Student: The target is a type IV secretion system protein from an unclassified Bartonella.

Target sequence: MRNWLIGARTVYVDMRAEQDLINQTYSMTLPQSPAYRMLVEYHQQNDPYSRSANETVEVQVNAVIAISDDTWQIEWTETTRARTGAVNETKLWQATATVILATPKTEQQMMSNPIGLFVKQFAWTPRL

Starting minibinder: SEEIRSRQLVKVLRKVVREGGFTDDQIIKMLMFIADEPELAARLLRRAINDPDLPEEVRDLASRILRVLERRMQ

Predicted starting complex, target first:
């Protein structure tokens, strides 16, 4: 769960490293699910490749809590820095994510996630 | 919380036994999704090995994967 979240929220200046993180998160996200649609929408509105021109986001995962057999809570801190290295913001976040064990449907999913443990739904919100 | 992660890990092991054809790397990647860290993955695997309610095939798989994981942690 940690790496799924890190790949979703991290913004690196290195485009290859950023692409690898994004690809990792999407490979663990169930296609045609609420989670997949939310990630696509989030990344369209908050494109990490455009953001990296002006800022980085470092993710520090503080807790990963298995709440039930399929539901996880994740708590993390985001540190947003300008390209100069100056800290612009530090923000606490939380998420709830639901997972499923499902058969991969595409050849790419069979290659990247053959066992088929996916995030199917999530919600995240800033904390005070 | 570790009990819930243990049940999730067992679900993965049961699927691996039932379907077959997965490599150790593929199995460990999914266990790391559940555990996040190799030390916790190893603890959960030991718990599965020692659970008399689990099928022998699942416990044997857990034992094999634990040995692979421990060698990589060196």
């Amino acid at each position: 769960m940690r790496n799924w979240l890190i790949g979703a929220r991290t913004v690196y200046v290195d485009m290859r490293a950023e692409q690898d993180l994004i690809n990792q998160t999407y490979s663990m996200t169930l296609p045609q699910s609420p989670a997949y649609r939310m990630l696509v929408e989030y990344h369209q509105q908050n494109d990490p490749y455009s953001r990296s021109a002006n800022e980085t986001v470092e993710v520090q995962v503080n807790a990963v809590i298995a709440i039930s057999d399929d539901t996880w809570q994740i708590e993390w801190t985001e540190t947003t820095r300008a390209r100069t290295g100056a800290v612009n913001e530090t923000k606490l976040w939380q998420a709830t994510a639901t997972v499923i064990l499902a058969t991969p449907k595409t050849e790419q999913q069979m290659m990247s996630n053959p066992i088929g443990l996916f995030v199917k739904q999530f919600a995240w919100t800033p904390r005070l | 919380s570790e009990e819930i992660r243990s049940r999730q890990l067992v679900k993965v092991l049961r699927k691996v036994v039932r379907e077959g054809g997965f490599t150790d790397d593929q199995i460990i990647k999914m266990l790391m999704f559940i555990a996040d860290e190799p030390e916790l993955a190893a603890r959960l695997l030991r718990r599965a090995i020692n659970d008399p309610d689990l099928p022998e095939e699942v416990r044997d798989l857990a034992s094999r994967i634990l040995r692979v994981l421990e060698r990589r942690m060196q």

All structures and binding changes here are computed predictions, not measurements.

What does the first trial, R5→L, do?

Tutor: Computed binding goes down, so the starting design remains the running best. In the binder's first helix, R5 hydrogen-bonds to the backbone of target V64 and rests against target W72. Leucine touches target A66 and W72, but its side chain cannot donate that bond, which may explain the loss.

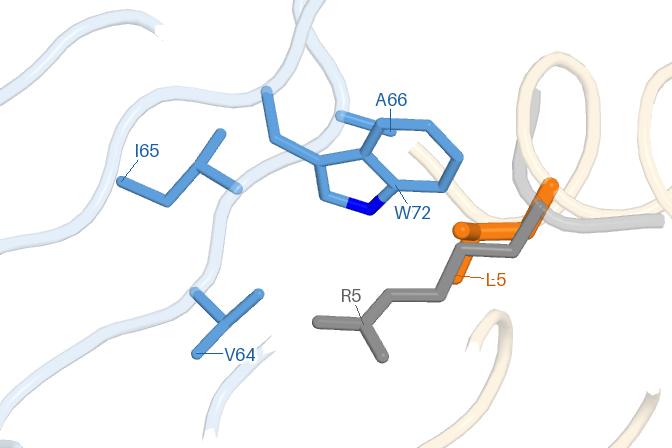
R5→L near target V64, A66 and W72, with the old side chain gray, the new one orange and target residues blue. Each close-up shows one of several predicted models, with close polar atoms joined by dashes; some don't hold up in repeat predictions, and the text doesn't count them.

Student: What about R5→M, Q8→H and K15→L together?

Tutor: The calculation strongly disfavors them. The original first-helix residues all hydrogen-bond to the target's backbone: R5 at V64, Q8 at D69, and K15 at A102 and I115. Losing those bonds is a plausible cause, but the variant cannot be placed reliably, and no single edit can be blamed.

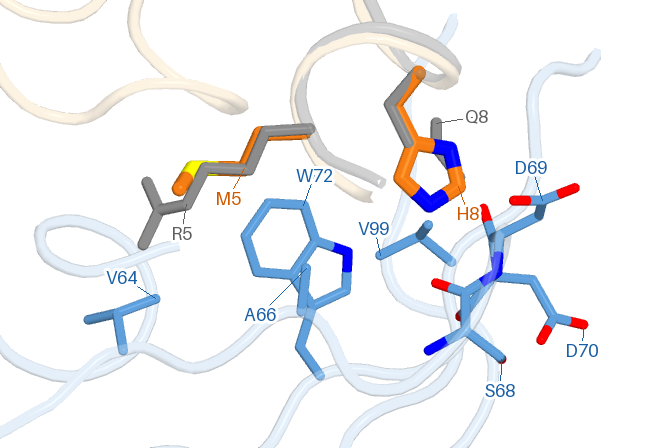
Q8→H and R5→M, overlaid on the earlier design's pose, near target V64, D69 and W72.

Student: How does Q26→L fare?

Tutor: Computed binding drops sharply. Q26, in the binder's second helix, lies against target P114. Leucine might seem a natural partner for proline, yet the variant has no dependable docking arrangement. Perhaps the position needs a polar side chain, though the contacts do not show why.

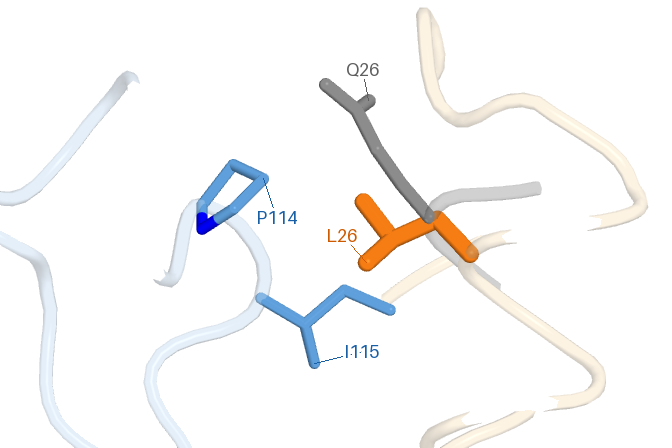
Q26→L beside target P114 and I115.

Student: And S6→E, in the first helix?

Tutor: It is disfavored. Neither side chain keeps in contact with the target, so the effect is probably indirect. Elsewhere, binder V12 gains contact with target I115 while binder I27 loses it, and binder D36 loses its bond to target M1.

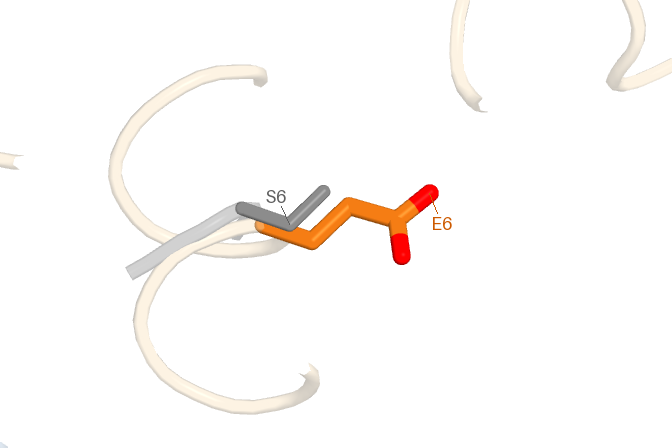
S6→E, with no target residue near enough to draw.

Student: What happens with M30→S?

Tutor: Computed binding goes up, and the edit is carried forward in a new running best. From the second helix, methionine reaches target M28, N113, I115 and L117, whereas serine touches only I115. Lost contacts do not explain a gain, but methionine may fit awkwardly against this patch.

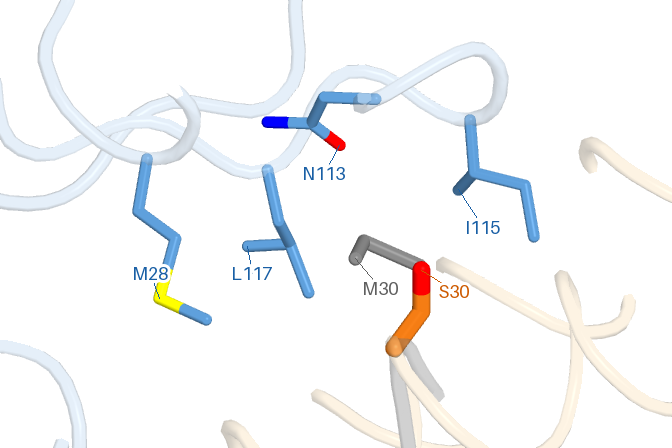
M30→S among target M28, N113, I115 and L117.

Student: With that in place, what does F22→L do?

Tutor: It is heavily disfavored. This binder loop position touches target P114 and I115 either way, but binder I27 loses contact with target I115, and binder I34 with target L117. The aromatic ring may support the seating of the second helix in a way leucine cannot.

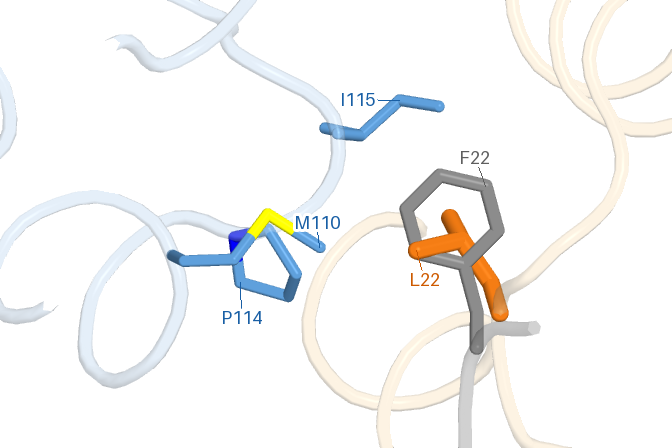
F22→L near target M110, P114 and I115.

Student: How about I4→A?

Tutor: The calculation favors it, so it joins the running best. Alanine keeps isoleucine's contacts with target A66 and S68. Binder Q8 gains a hydrogen bond to target W72, binder I34 meets that same tryptophan, and binder V12 reaches target L101, although binder E37 loses its salt bridge to target R2. The smaller side chain may let the first helix settle more snugly.

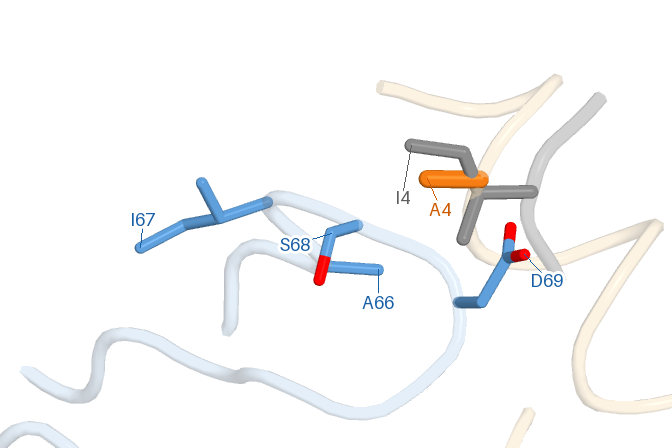
I4→A beside target A66, I67, S68 and D69.

Student: What comes of Q8→R, K11→R and K29→H?

Tutor: Computed binding falls steeply. Binder position 8 stays by target D69 but gives up target W72. Binder position 11 trades a bond to the D69 backbone for a salt bridge with its side chain. Binder K29 bonds to the backbone of target S112, which histidine only grazes. The new charge pairing apparently cannot make up for the lost bonds, though the edits are not separated.

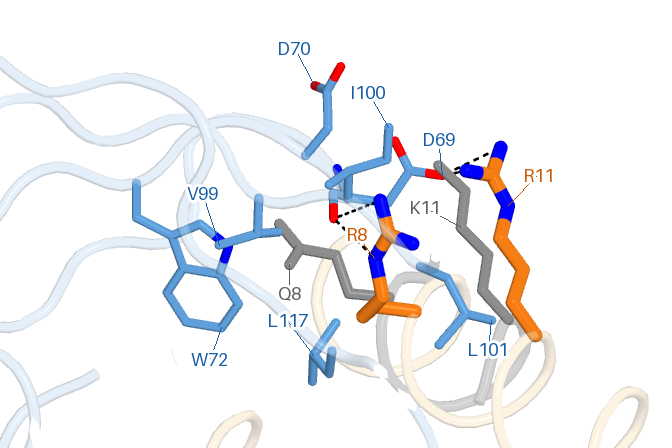
Q8→R and K11→R near target D69, D70, W72 and L101.

Student: And D36→Q?

Tutor: That is strongly disfavored. In the loop after the binder's second helix, D36 hydrogen-bonds to the backbone of target M1 and R2. Glutamine keeps the R2 bond and touches target V64, but loses the M1 bond. A negative carboxylate probably suits the target's positively charged amino-terminal end better than a neutral amide.

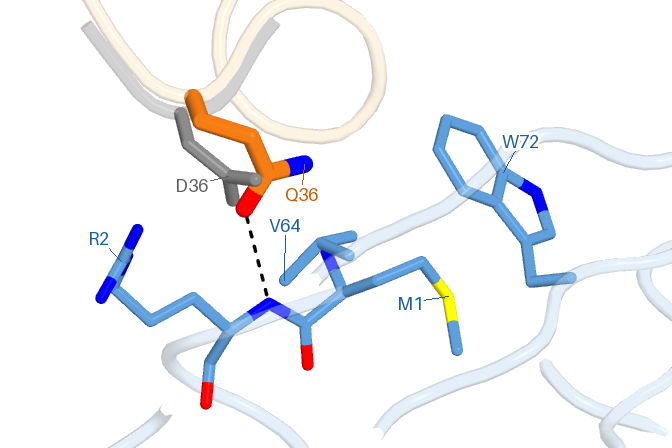
D36→Q with target M1, R2, V64 and W72.

Student: What does V12→S do?

Tutor: It sends computed binding far down. Valine, in the first helix, sits against target L101, while serine merely brushes target I115. Binder Q8 also loses its bonds to target S68 and W72. This small hydrophobic contact may hold the helix where its polar neighbors can bond.

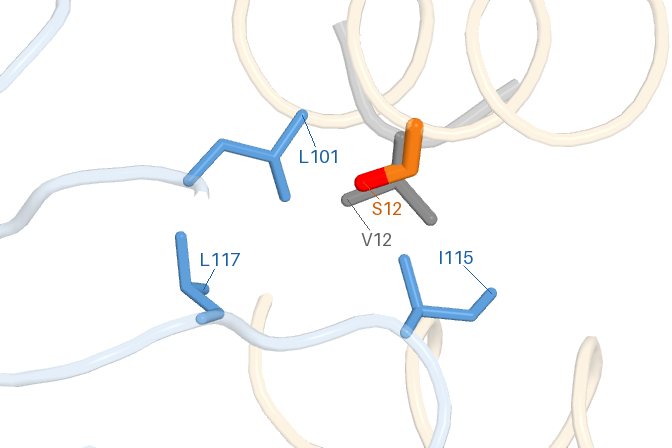
V12→S near target L101, I115 and L117.

Student: How does the trial with V16→Q, F22→L and I27→E turn out?

Tutor: It is disfavored by a wide margin, and no trustworthy bound position emerges. All three original binder residues touch target I115, and F22 also meets target P114. Polar groups around that isoleucine could be costly, but F22→L is very damaging alone, so the share of the other edits is unknown.

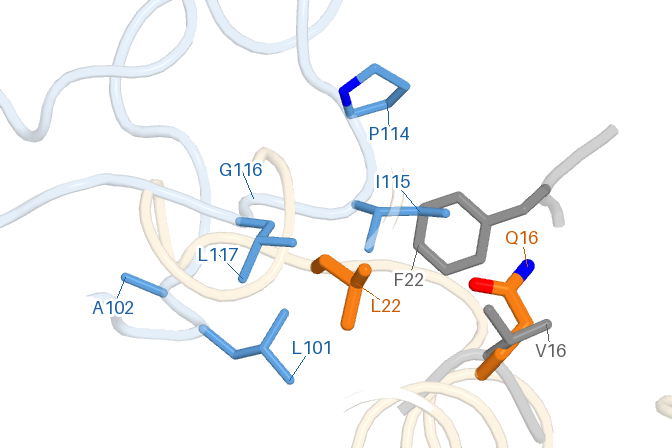
F22→L and V16→Q, overlaid on the earlier design's pose, near target L101, P114 and I115.

Student: What about F33→V, in the second helix?

Tutor: Computed binding is about level, and the edit is not kept. Like phenylalanine, valine touches target M1 and L117 and makes a backbone-to-backbone hydrogen bond with M1. It also meets target M28. A smaller hydrophobic side chain seems sufficient here.

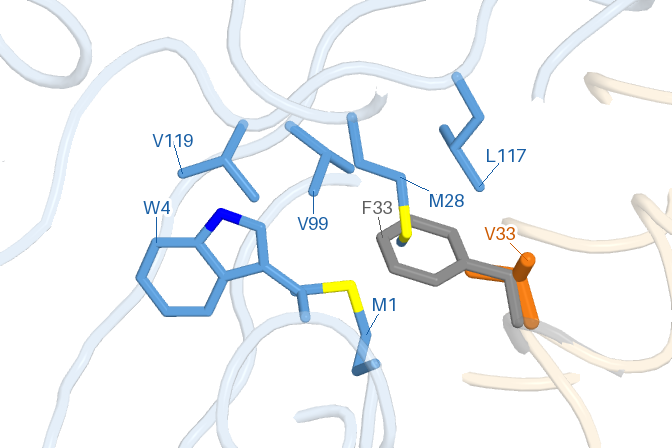
F33→V among target M1, M28, V99 and L117.

Student: What follows from Q26→E, S30→A and A41→L?

Tutor: Computed binding rises, and all three edits enter the running best. Binder position 26 still touches target P114, and binder position 30 still touches target I115. Position 41, in the binder's third helix, has no lasting target contact before or after. The contacts do not explain the gain. Alanine favors helices more than serine does, which might help, but no edit can be credited individually.

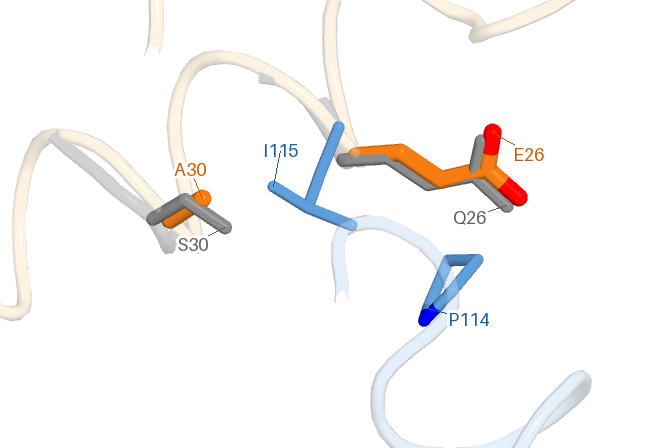
Q26→E and S30→A beside target P114 and I115.

Student: And A30→E on that design?

Tutor: The calculation shows little difference, so alanine stays. Glutamate keeps the contact with target I115, reaches target L117 and hydrogen-bonds to its backbone. Extra contacts therefore need not raise computed binding. Since a long side chain is tolerated, size alone is unlikely to explain methionine's poorer showing.

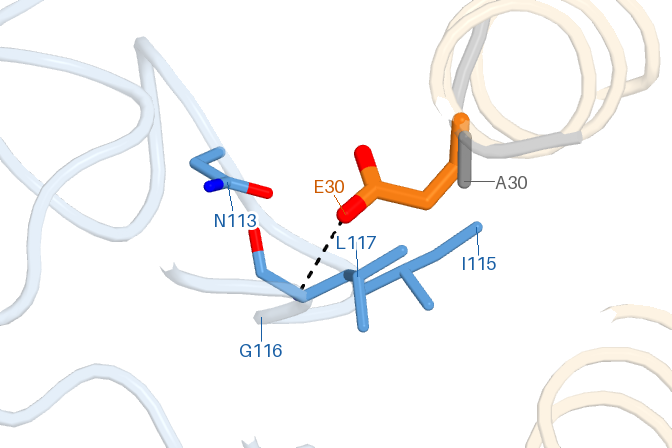
A30→E near target N113, I115, G116 and L117.

Student: How does R5→Y do?

Tutor: Computed binding goes down a long way. Tyrosine retains the bond to the backbone of target V64 and the contact with target A66, but loses target W72. Leucine keeps W72 without the bond and is also disfavored, so arginine may be preferred because it supplies both.

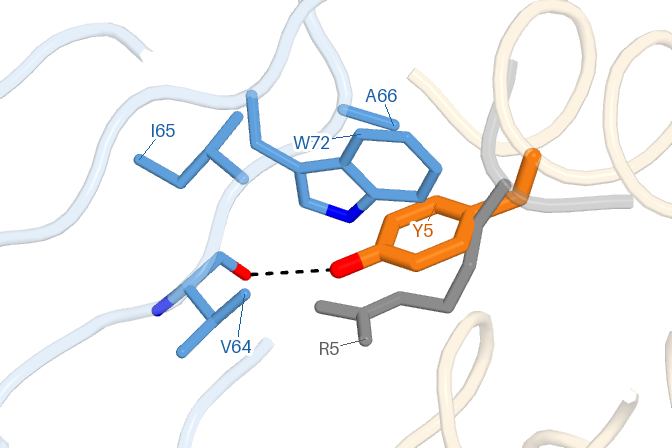
R5→Y near target V64, A66 and W72.

Student: What about Q8→I, K15→Y and E26→D?

Tutor: The combination is strongly disfavored. Binder I8 touches target D69 and W72 without glutamine's hydrogen bonds. Binder Y15 lies against target L101 and I115 but lacks lysine's bonds to the backbone of target A102 and I115. Binder D26 still meets target P114. Exchanging hydrogen bonds for packing is a likely cost, though it cannot be divided among the edits.

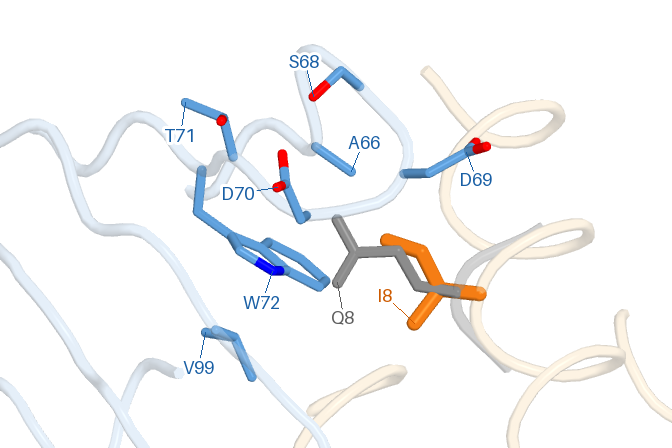
Q8→I near target S68, D69, D70 and W72.

Student: And Q8→I by itself?

Tutor: Computed binding goes down, though less severely. Isoleucine now touches target L117, giving up glutamine's bonds to target S68 and W72 and its contacts with target D69 and D70. This suggests that the amide matters here, and that K15→Y, E26→D or both add to the previous trial's loss.

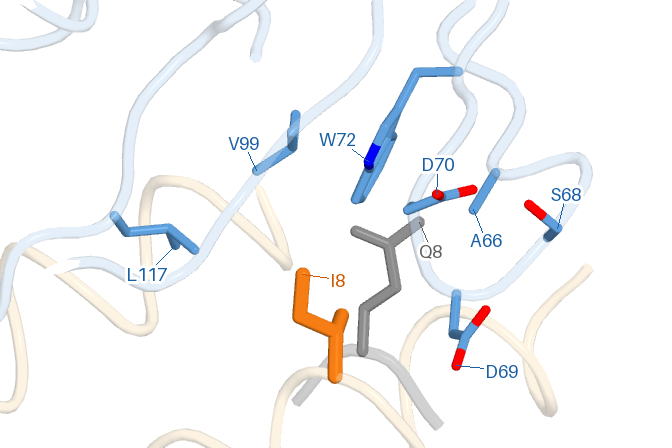
Q8→I with target S68, D69, W72 and L117.

Student: What do A4→K, F22→V and E26→D do?

Tutor: They bring a large fall in computed binding. Each position keeps its target partners, and binder K4 adds target I67. However, binder R5 loses target A66, and binder K11 loses its bond to the backbone of target D69. Renewed bulk at position 4 and the missing ring at 22 would fit earlier results, but this trial isolates neither.

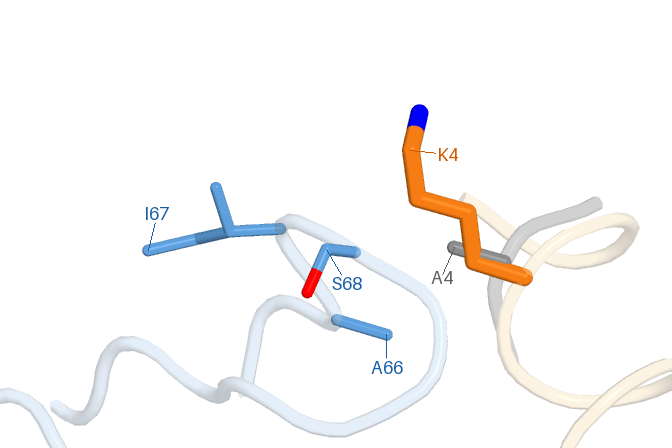
A4→K beside target A66, I67 and S68.

Student: Which design is best overall?

Tutor: The one carrying I4→A, Q26→E, M30→A (by way of serine) and A41→L. Its computed binding is far above that of the start, and its interface is predicted with confidence.

Final sequence: SEEARSRQLVKVLRKVVREGGFTDDEIIKALMFIADEPELLARLLRRAINDPDLPEEVRDLASRILRVLERRMQ

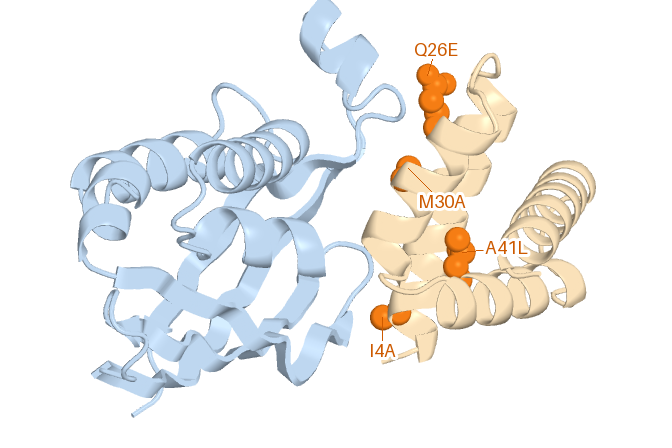
The final complex, with the target pale blue, the binder pale orange and side chains that differ from the start as orange spheres.

Student: So what does this target want from a binder?

Tutor: The predictions favor polar side chains that reach the target's exposed backbone. Binder R5 bonds to target V64 and binder Q8 to target S68, and both also engage target W72. Binder D36 holds target M1 and R2. Binder lysines 11, 15 and 29 add further backbone bonds, although they are changed only in combinations, so their individual value is less certain.

Hydrophobic contacts are favored alongside these bonds: binder V12 against target L101, and the ring of binder F22 against target P114 and I115. Binder position 33, facing target M1 and L117, accepts phenylalanine or valine.

At binder position 4, beside target A66 and S68, the calculation prefers a small side chain. At binder position 30, serine is favored over methionine, and alanine and glutamate do about equally well. Glutamine or glutamate suits binder position 26, where leucine is strongly disfavored.

The predictions argue against replacing the backbone-binding side chains with hydrophobic ones, removing the charge of binder D36, making binder V12 polar or shrinking binder F22. They also give no reason to add contacts for their own sake.